The target is a DUF3630 family protein from Pseudomonas.

Target sequence: MADSDIHLSDSSDGELFKRIADELQQTLNGTWTTQACGLDQYYRDLAVDGQVITLHLEHYLGIMLLVEDADSQWVASERFQAVVRRLQKA

Starting minibinder sequence: MSRLVRFLLRVLLRFLKKTEELGPMEEEVYVTTPDPEAVAEELFREIERIKGGLPPMEVSLEKEGDAWVVRVIVPEPDYSPGAVSILTFRFRPD

Predicted complex (target, then binder):
Amino acid sequence: MADSDIHLSDSSDGELFKRIADELQQTLNGTWTTQACGLDQYYRDLAVDGQVITLHLEHYLGIMLLVEDADSQWVASERFQAVVRRLQKA
Amino acid sequence: MSRLVRFLLRVLLRFLKKTEELGPMEEEVYVTTPDPEAVAEELFREIERIKGGLPPMEVSLEKEGDAWVVRVIVPEPDYSPGAVSILTFRFRPD
């Protein structure tokens, strides 16, 4: 299992979080399951390819993608890494 | 401890910092999850475990309709006698 945090943005902007979430789900063909929101902070679990990855926004940390429970080869794949690079430039 | 509960504990810590900066407040956190009872119970246990190292607070776990509710009540005597801040976590099935 891979255990890493991927920083996507310094912004704590909820509209950006929503756009990143939509692009992530669309590109990876995933399904959102668990969600939490409050205090300008957001958490969403995405089920994709038998993995669960987590997108969250924390006020002082910005927007992060957590892949700690995902297979390390899947995380290293060009398919996934290309998405991450595109999201980091947004 | 589950990833979701780690996040919710950080929400509590953010709330405590926010009340320190802005004063007494009431806020709600909405959680949708396949197993709301289990997550709410885990959060309750984890708050009880760490609260001795945090400002004084009361935490409760109750079922309200189809939601499980964890409520944290924090006295704010430095602001005024009797002032409280309240953080409420509401857990519903997805």

All structures and binding outcomes here are computed predictions, and none has been measured.

## Mutant 1

Binder E21, in the first helix, has no lasting target contact, and loop residue P34 grazes target T34. Do E21->F and P34->D push affinity up or down?

Prediction: Sharply down. No reliable binding arrangement emerges, and the sparse original contacts do not explain why. The starting sequence remains the working design.

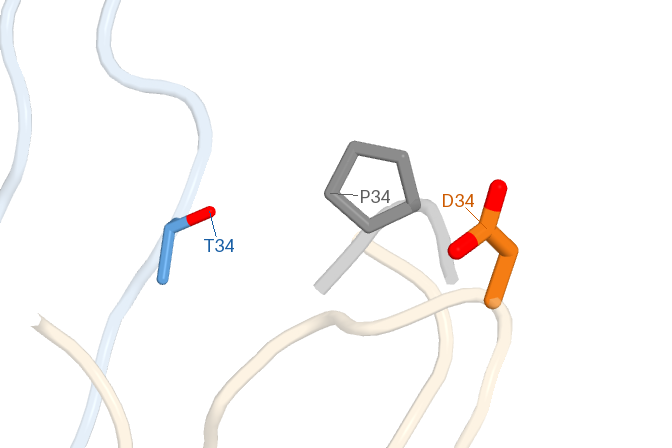
P34->D near target T34, overlaid on the working design's pose, with the old side chain gray, the new orange and the target blue. Dashes in these pictures mark polar contacts in a single prediction; the text goes by what most predictions agree on, which may be fewer bonds.

## Mutant 2

Binder R3, in the helix, lies against target Y43 and L66, hydrogen-bonds to T54 and forms salt bridges with E68 and D69. Binder R6 also pairs with E68. True or false: R3->K with R6->V boosts affinity?

Prediction: True, and this becomes the working design. K3 keeps the T54 and D69 bonds, V6 loses contact, and binder R14 moves its hydrogen bond from target H59 to the L39 backbone. These contacts do not readily explain the gain.

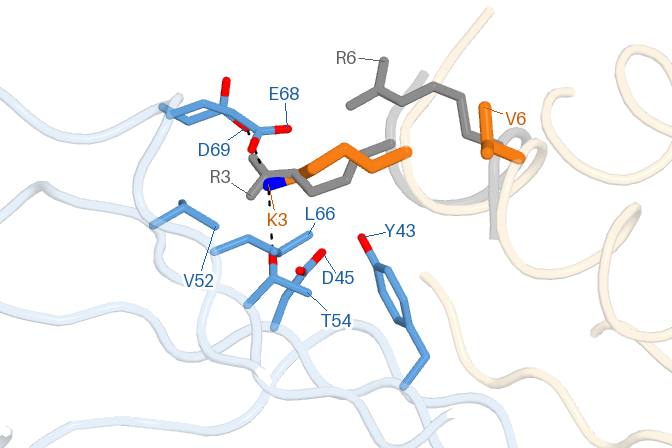
R3->K and R6->V with target Y43, T54, L66, E68 and D69.

## Mutant 3

In the binder's first strand, Y30 bonds backbone to backbone with target C37, and V31 rests on target A36. What do Y30->W and V31->F do to binding?

Prediction: Greatly reduce it. The binder cannot be placed reliably, perhaps because larger rings crowd the paired strands.

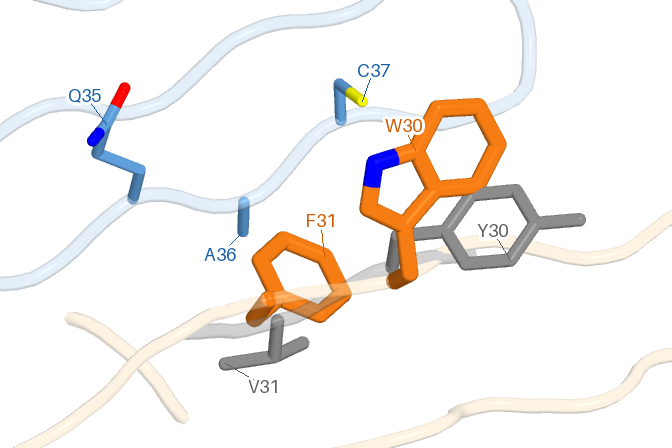
Y30->W and V31->F overlaid on the working design's pose, near target Q35, A36 and C37.

## Mutant 4

On the helix, binder F7 nestles among target A36, Q41, Y42, Y43, H56 and E58, while binder R14 reaches L39, Q41 and H59. Do F7->L and R14->H make a weaker or stronger partner?

Prediction: Much weaker, with no dependable pose. Leucine may underfill the ring's site, and histidine may lack arginine's reach.

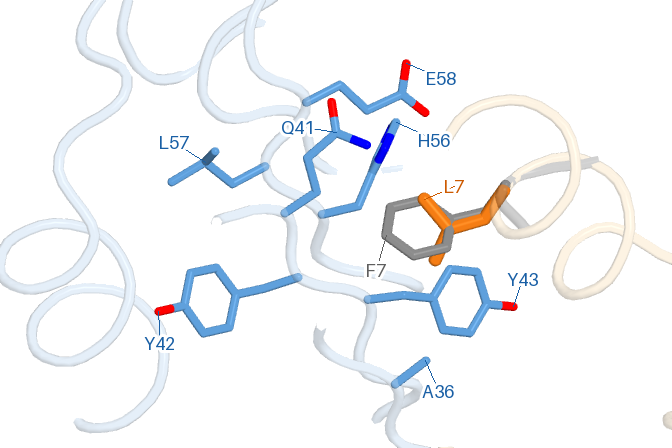
F7->L overlaid on the working design's pose, among target Q41, Y43, H56 and E58.

## Mutant 5

Binder R14 hydrogen-bonds to the backbone of target L39, and binder V31 sits against target A36. Which way do R14->N and V31->Y move affinity?

Prediction: Far down, leaving the binder's placement uncertain. Asparagine may be too short, or tyrosine too bulky.

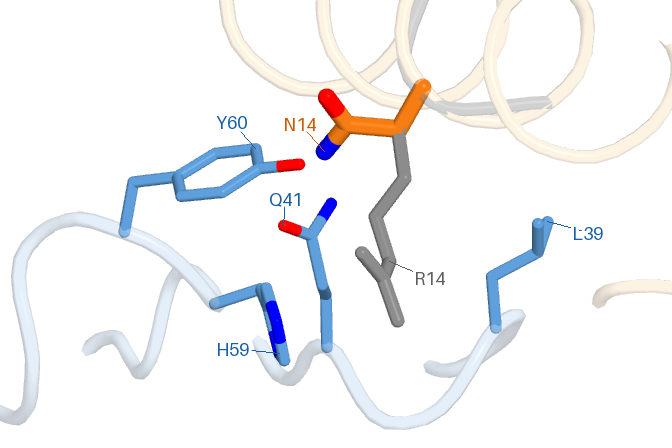
R14->N overlaid on the working design's pose, near target L39, Q41, H59 and Y60.

## Mutant 6

Binder F7 occupies the site around target Y43 and H56, and its neighbour L8 brushes target A36. True or false: F7->M with L8->V strengthens binding?

Prediction: False; affinity falls steeply, and no convincing complex forms. Flexible methionine probably replaces a flat ring poorly, though valine could also destabilise the helix.

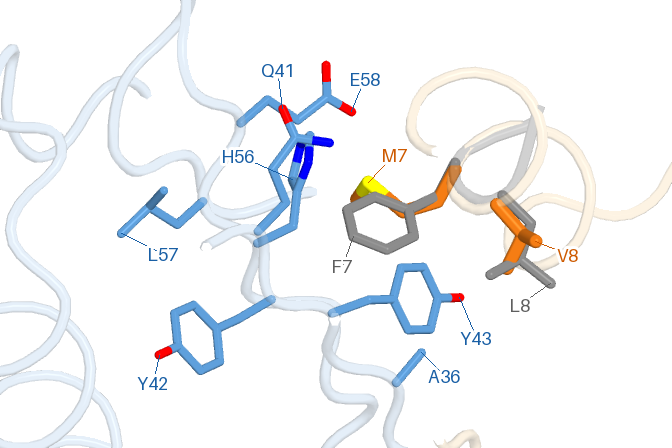
F7->M and L8->V overlaid on the working design's pose, near target A36, Y43 and H56.

## Mutant 7

On the helix, binder L4 leans on target T34 and Y43, and binder R10 forms a salt bridge with target E58. How do L4->Y and R10->H affect binding?

Prediction: It is greatly reduced, with no trustworthy pose. Tyrosine may be too large for leucine's place, but its effect cannot be separated from histidine's.

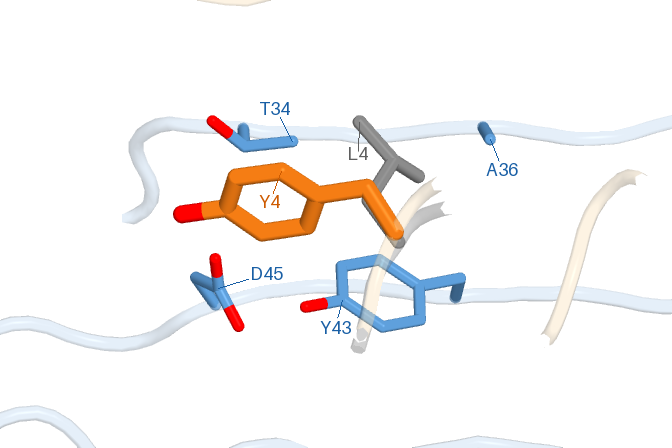
L4->Y overlaid on the working design's pose, near target T34, A36, Y43 and D45.

## Mutant 8

Binder Y30 and T32 make backbone hydrogen bonds with target C37 and Q35, respectively. Is the mutant with Y30->E and T32->I a weaker or stronger partner?

Prediction: Apparently neither, so the working design stands. Both bonds survive, presumably because they do not involve the side chains.

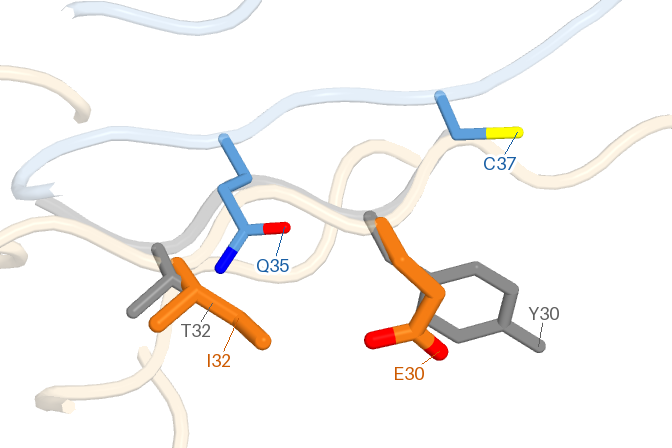
Y30->E and T32->I opposite target Q35 and C37.

## Mutant 9

Binder F15, on the helix, covers target L39, while binder Y30 pairs with target C37. Do F15->V and Y30->E raise or lower affinity?

Prediction: Neither, it seems, and they are not kept. E30 holds the backbone bond. V15 only skims L39, but binder R14 now lies against that leucine and may compensate.

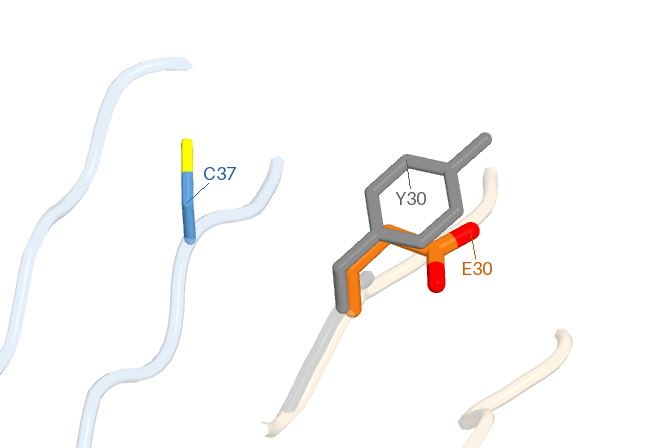
Y30->E opposite target C37.

## Mutant 10

Binder V6 has no regular partner, and K17, farther along the helix, grazes target Y60. True or false: V6->R with K17->E boosts affinity?

Prediction: True, and this becomes the working design. R6 regains its salt bridge with target E68, and E17 hydrogen-bonds to Y60. Binder R14 also bonds with target D40 and H59. The added polar pairs plausibly help, though neither mutation can be credited alone.

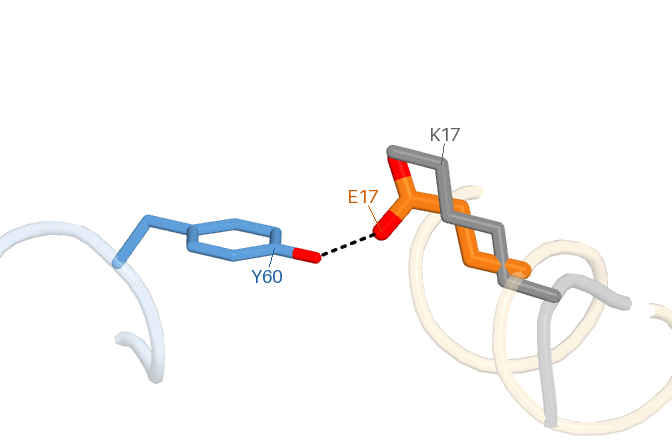
K17->E beside target Y60.

## Mutant 11

Binder L4 touches target T34 and Y43, and binder R10 pairs with target E58. What is the binding consequence of L4->F and R10->W?

Prediction: Greatly reduced binding. F4 adds contact with target A36, but W10 finds no steady partner, and binder K3 loses its packing against target Y43, T54 and L66. A ring at position 4 may displace the start of the helix, which would also fit L4->Y.

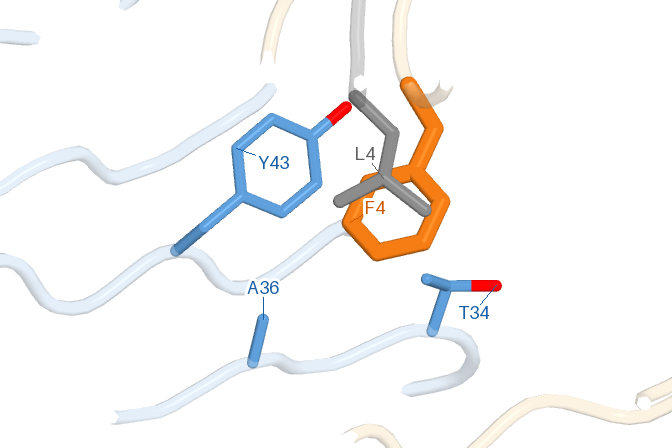
L4->F with target T34, A36 and Y43.

## Mutant 12

Binder F7 sits against target Y43 and its neighbours, and binder V31 against target A36. Do F7->L and V31->N give a weaker or stronger partner?

Prediction: Much weaker, without a credible bound arrangement. Every mutant lacking a ring at position 7 has fared badly, suggesting that it matters, although polar asparagine may also suit A36 poorly.

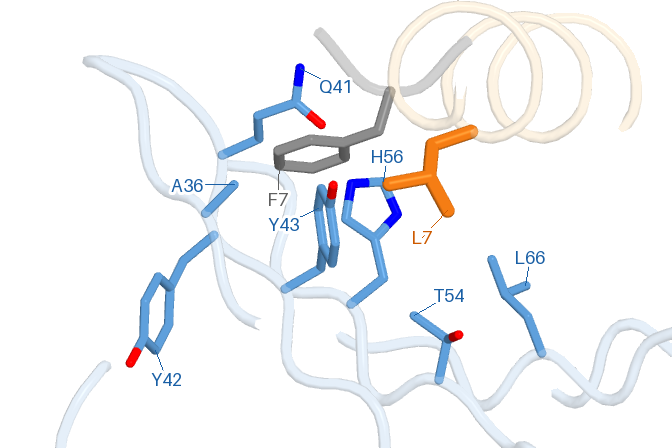
F7->L overlaid on the working design's pose, among target Q41, Y42, Y43 and H56.

## Mutant 13

Binder K18, on the helix, forms a salt bridge with target D40, and the binder's terminal D94 brushes target T33. Do K18->L and D94->N push affinity up or down?

Prediction: Up, giving a new working design. N94 hydrogen-bonds to the backbone of target T33. L18 only grazes target L39, but binder V11 and F15 now settle against it. This nonpolar cover and the new bond may outweigh the lost salt bridges to D40.

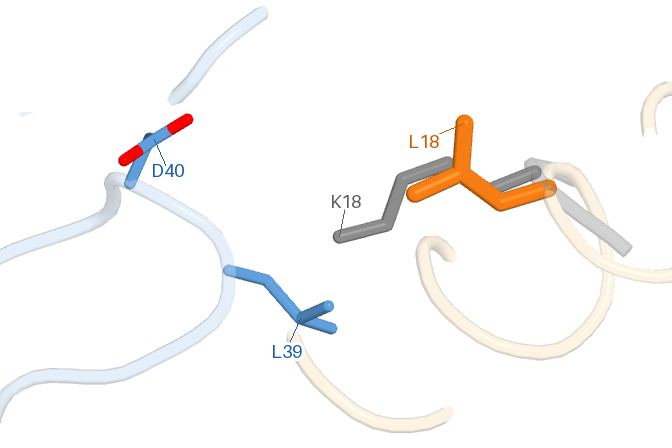
K18->L near target L39 and D40.

## Mutant 14

Binder K3 contacts target Y43, T54, E68 and D69, while binder R10 pairs with target E58. True or false: K3->R with R10->A improves affinity?

Prediction: False; it stays about level, and the working design stands. R3 bonds to the backbone of target L66, and A10 makes only faint contact. Binder R6 switches from target E68 to E58, perhaps standing in for R10.

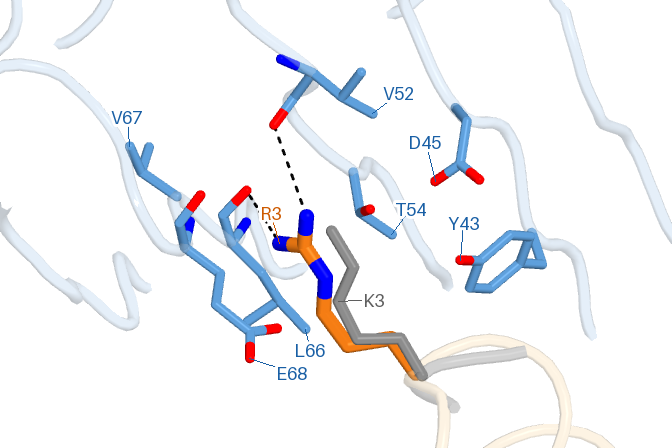
K3->R among target Y43, T54, L66 and E68.

## Mutant 15

Binder R14 hydrogen-bonds to target H59, and V29, on the binder's strand, rests on target G38. What do R14->Q and V29->E do to binding?

Prediction: Reduce it, so they are not kept. E29 gains a bond to the G38 backbone, but Q14 scarcely reaches H59, and packing is lost at target H56 and Y60. Shortening R14 may loosen the helix's hold, though E29 could share the blame.

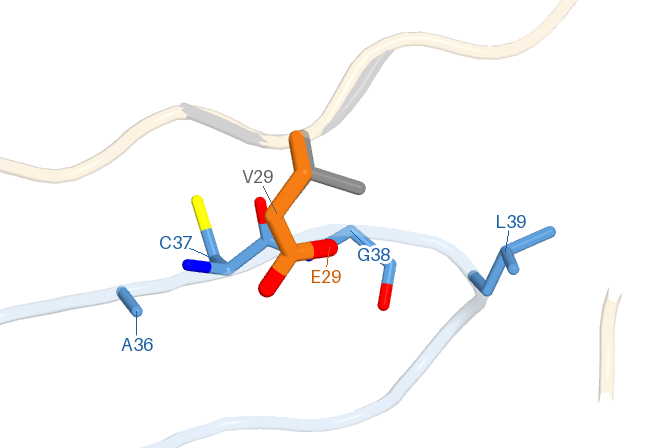
V29->E beside target A36, C37, G38 and L39.

## Mutant 16

Binder K3 bonds with target T54 and D69, and binder F7 fills the site around target Y43. Do K3->R and F7->W make a weaker or stronger partner?

Prediction: Apparently neither, and the working design stays. R3 adds a salt bridge with target E68. W7 keeps phenylalanine's contacts and reaches target A36, suggesting room for a larger aromatic ring.

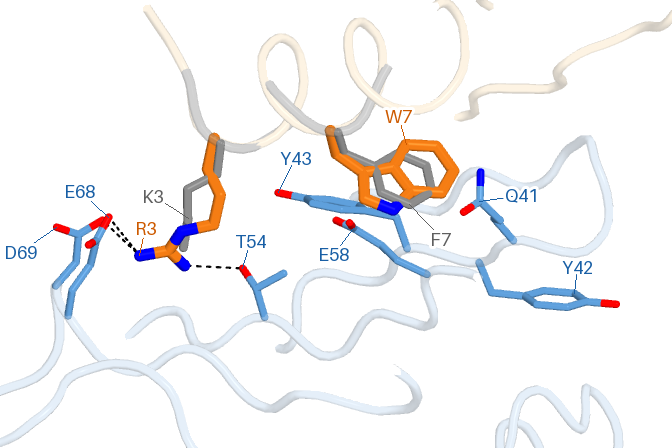
F7->W and K3->R with target Q41, Y43, T54, E58, E68 and D69.

## What the predictions favor

The best design overall is mutant 13, which carries R3->K, K17->E, K18->L and D94->N and is predicted to bind far better than the start.

Final sequence: MSKLVRFLLRVLLRFLELTEELGPMEEEVYVTTPDPEAVAEELFREIERIKGGLPPMEVSLEKEGDAWVVRVIVPEPDYSPGAVSILTFRFRPN

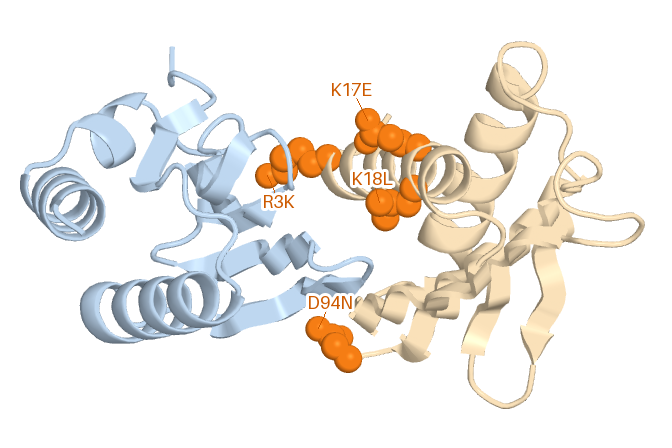
The final complex, with the target pale blue, the binder pale orange and side chains that differ from the start as orange spheres.

The predictions favor a helix lying across the target's strands, beside a binder strand that pairs with target Q35 and C37. Because mutations come in pairs, the preferences of single positions are inferences.

On the binder's helix, they favor an aromatic ring at 7, leucine at 4 and a long arginine at 14. Lysine or arginine at 3 and arginine at 6 suit the target's acidic E68 and D69. Binder R10 pairs with target E58 but seems dispensable when R6 takes over. Nonpolar residues at 11 and 15 cover target L39, while E17 and N94 offer hydrogen bonds to target Y60 and T33.

On the binder's strand, positions 30 and 32 act through their backbones and tolerate some change, whereas 29 and 31 appear best left as small, nonpolar valines. The changes to avoid are those that accompany predicted losses: removing the ring at 7, shortening R14, placing rings at 4, 10 or 31, making 29 or 31 polar, and combining E21->F with P34->D.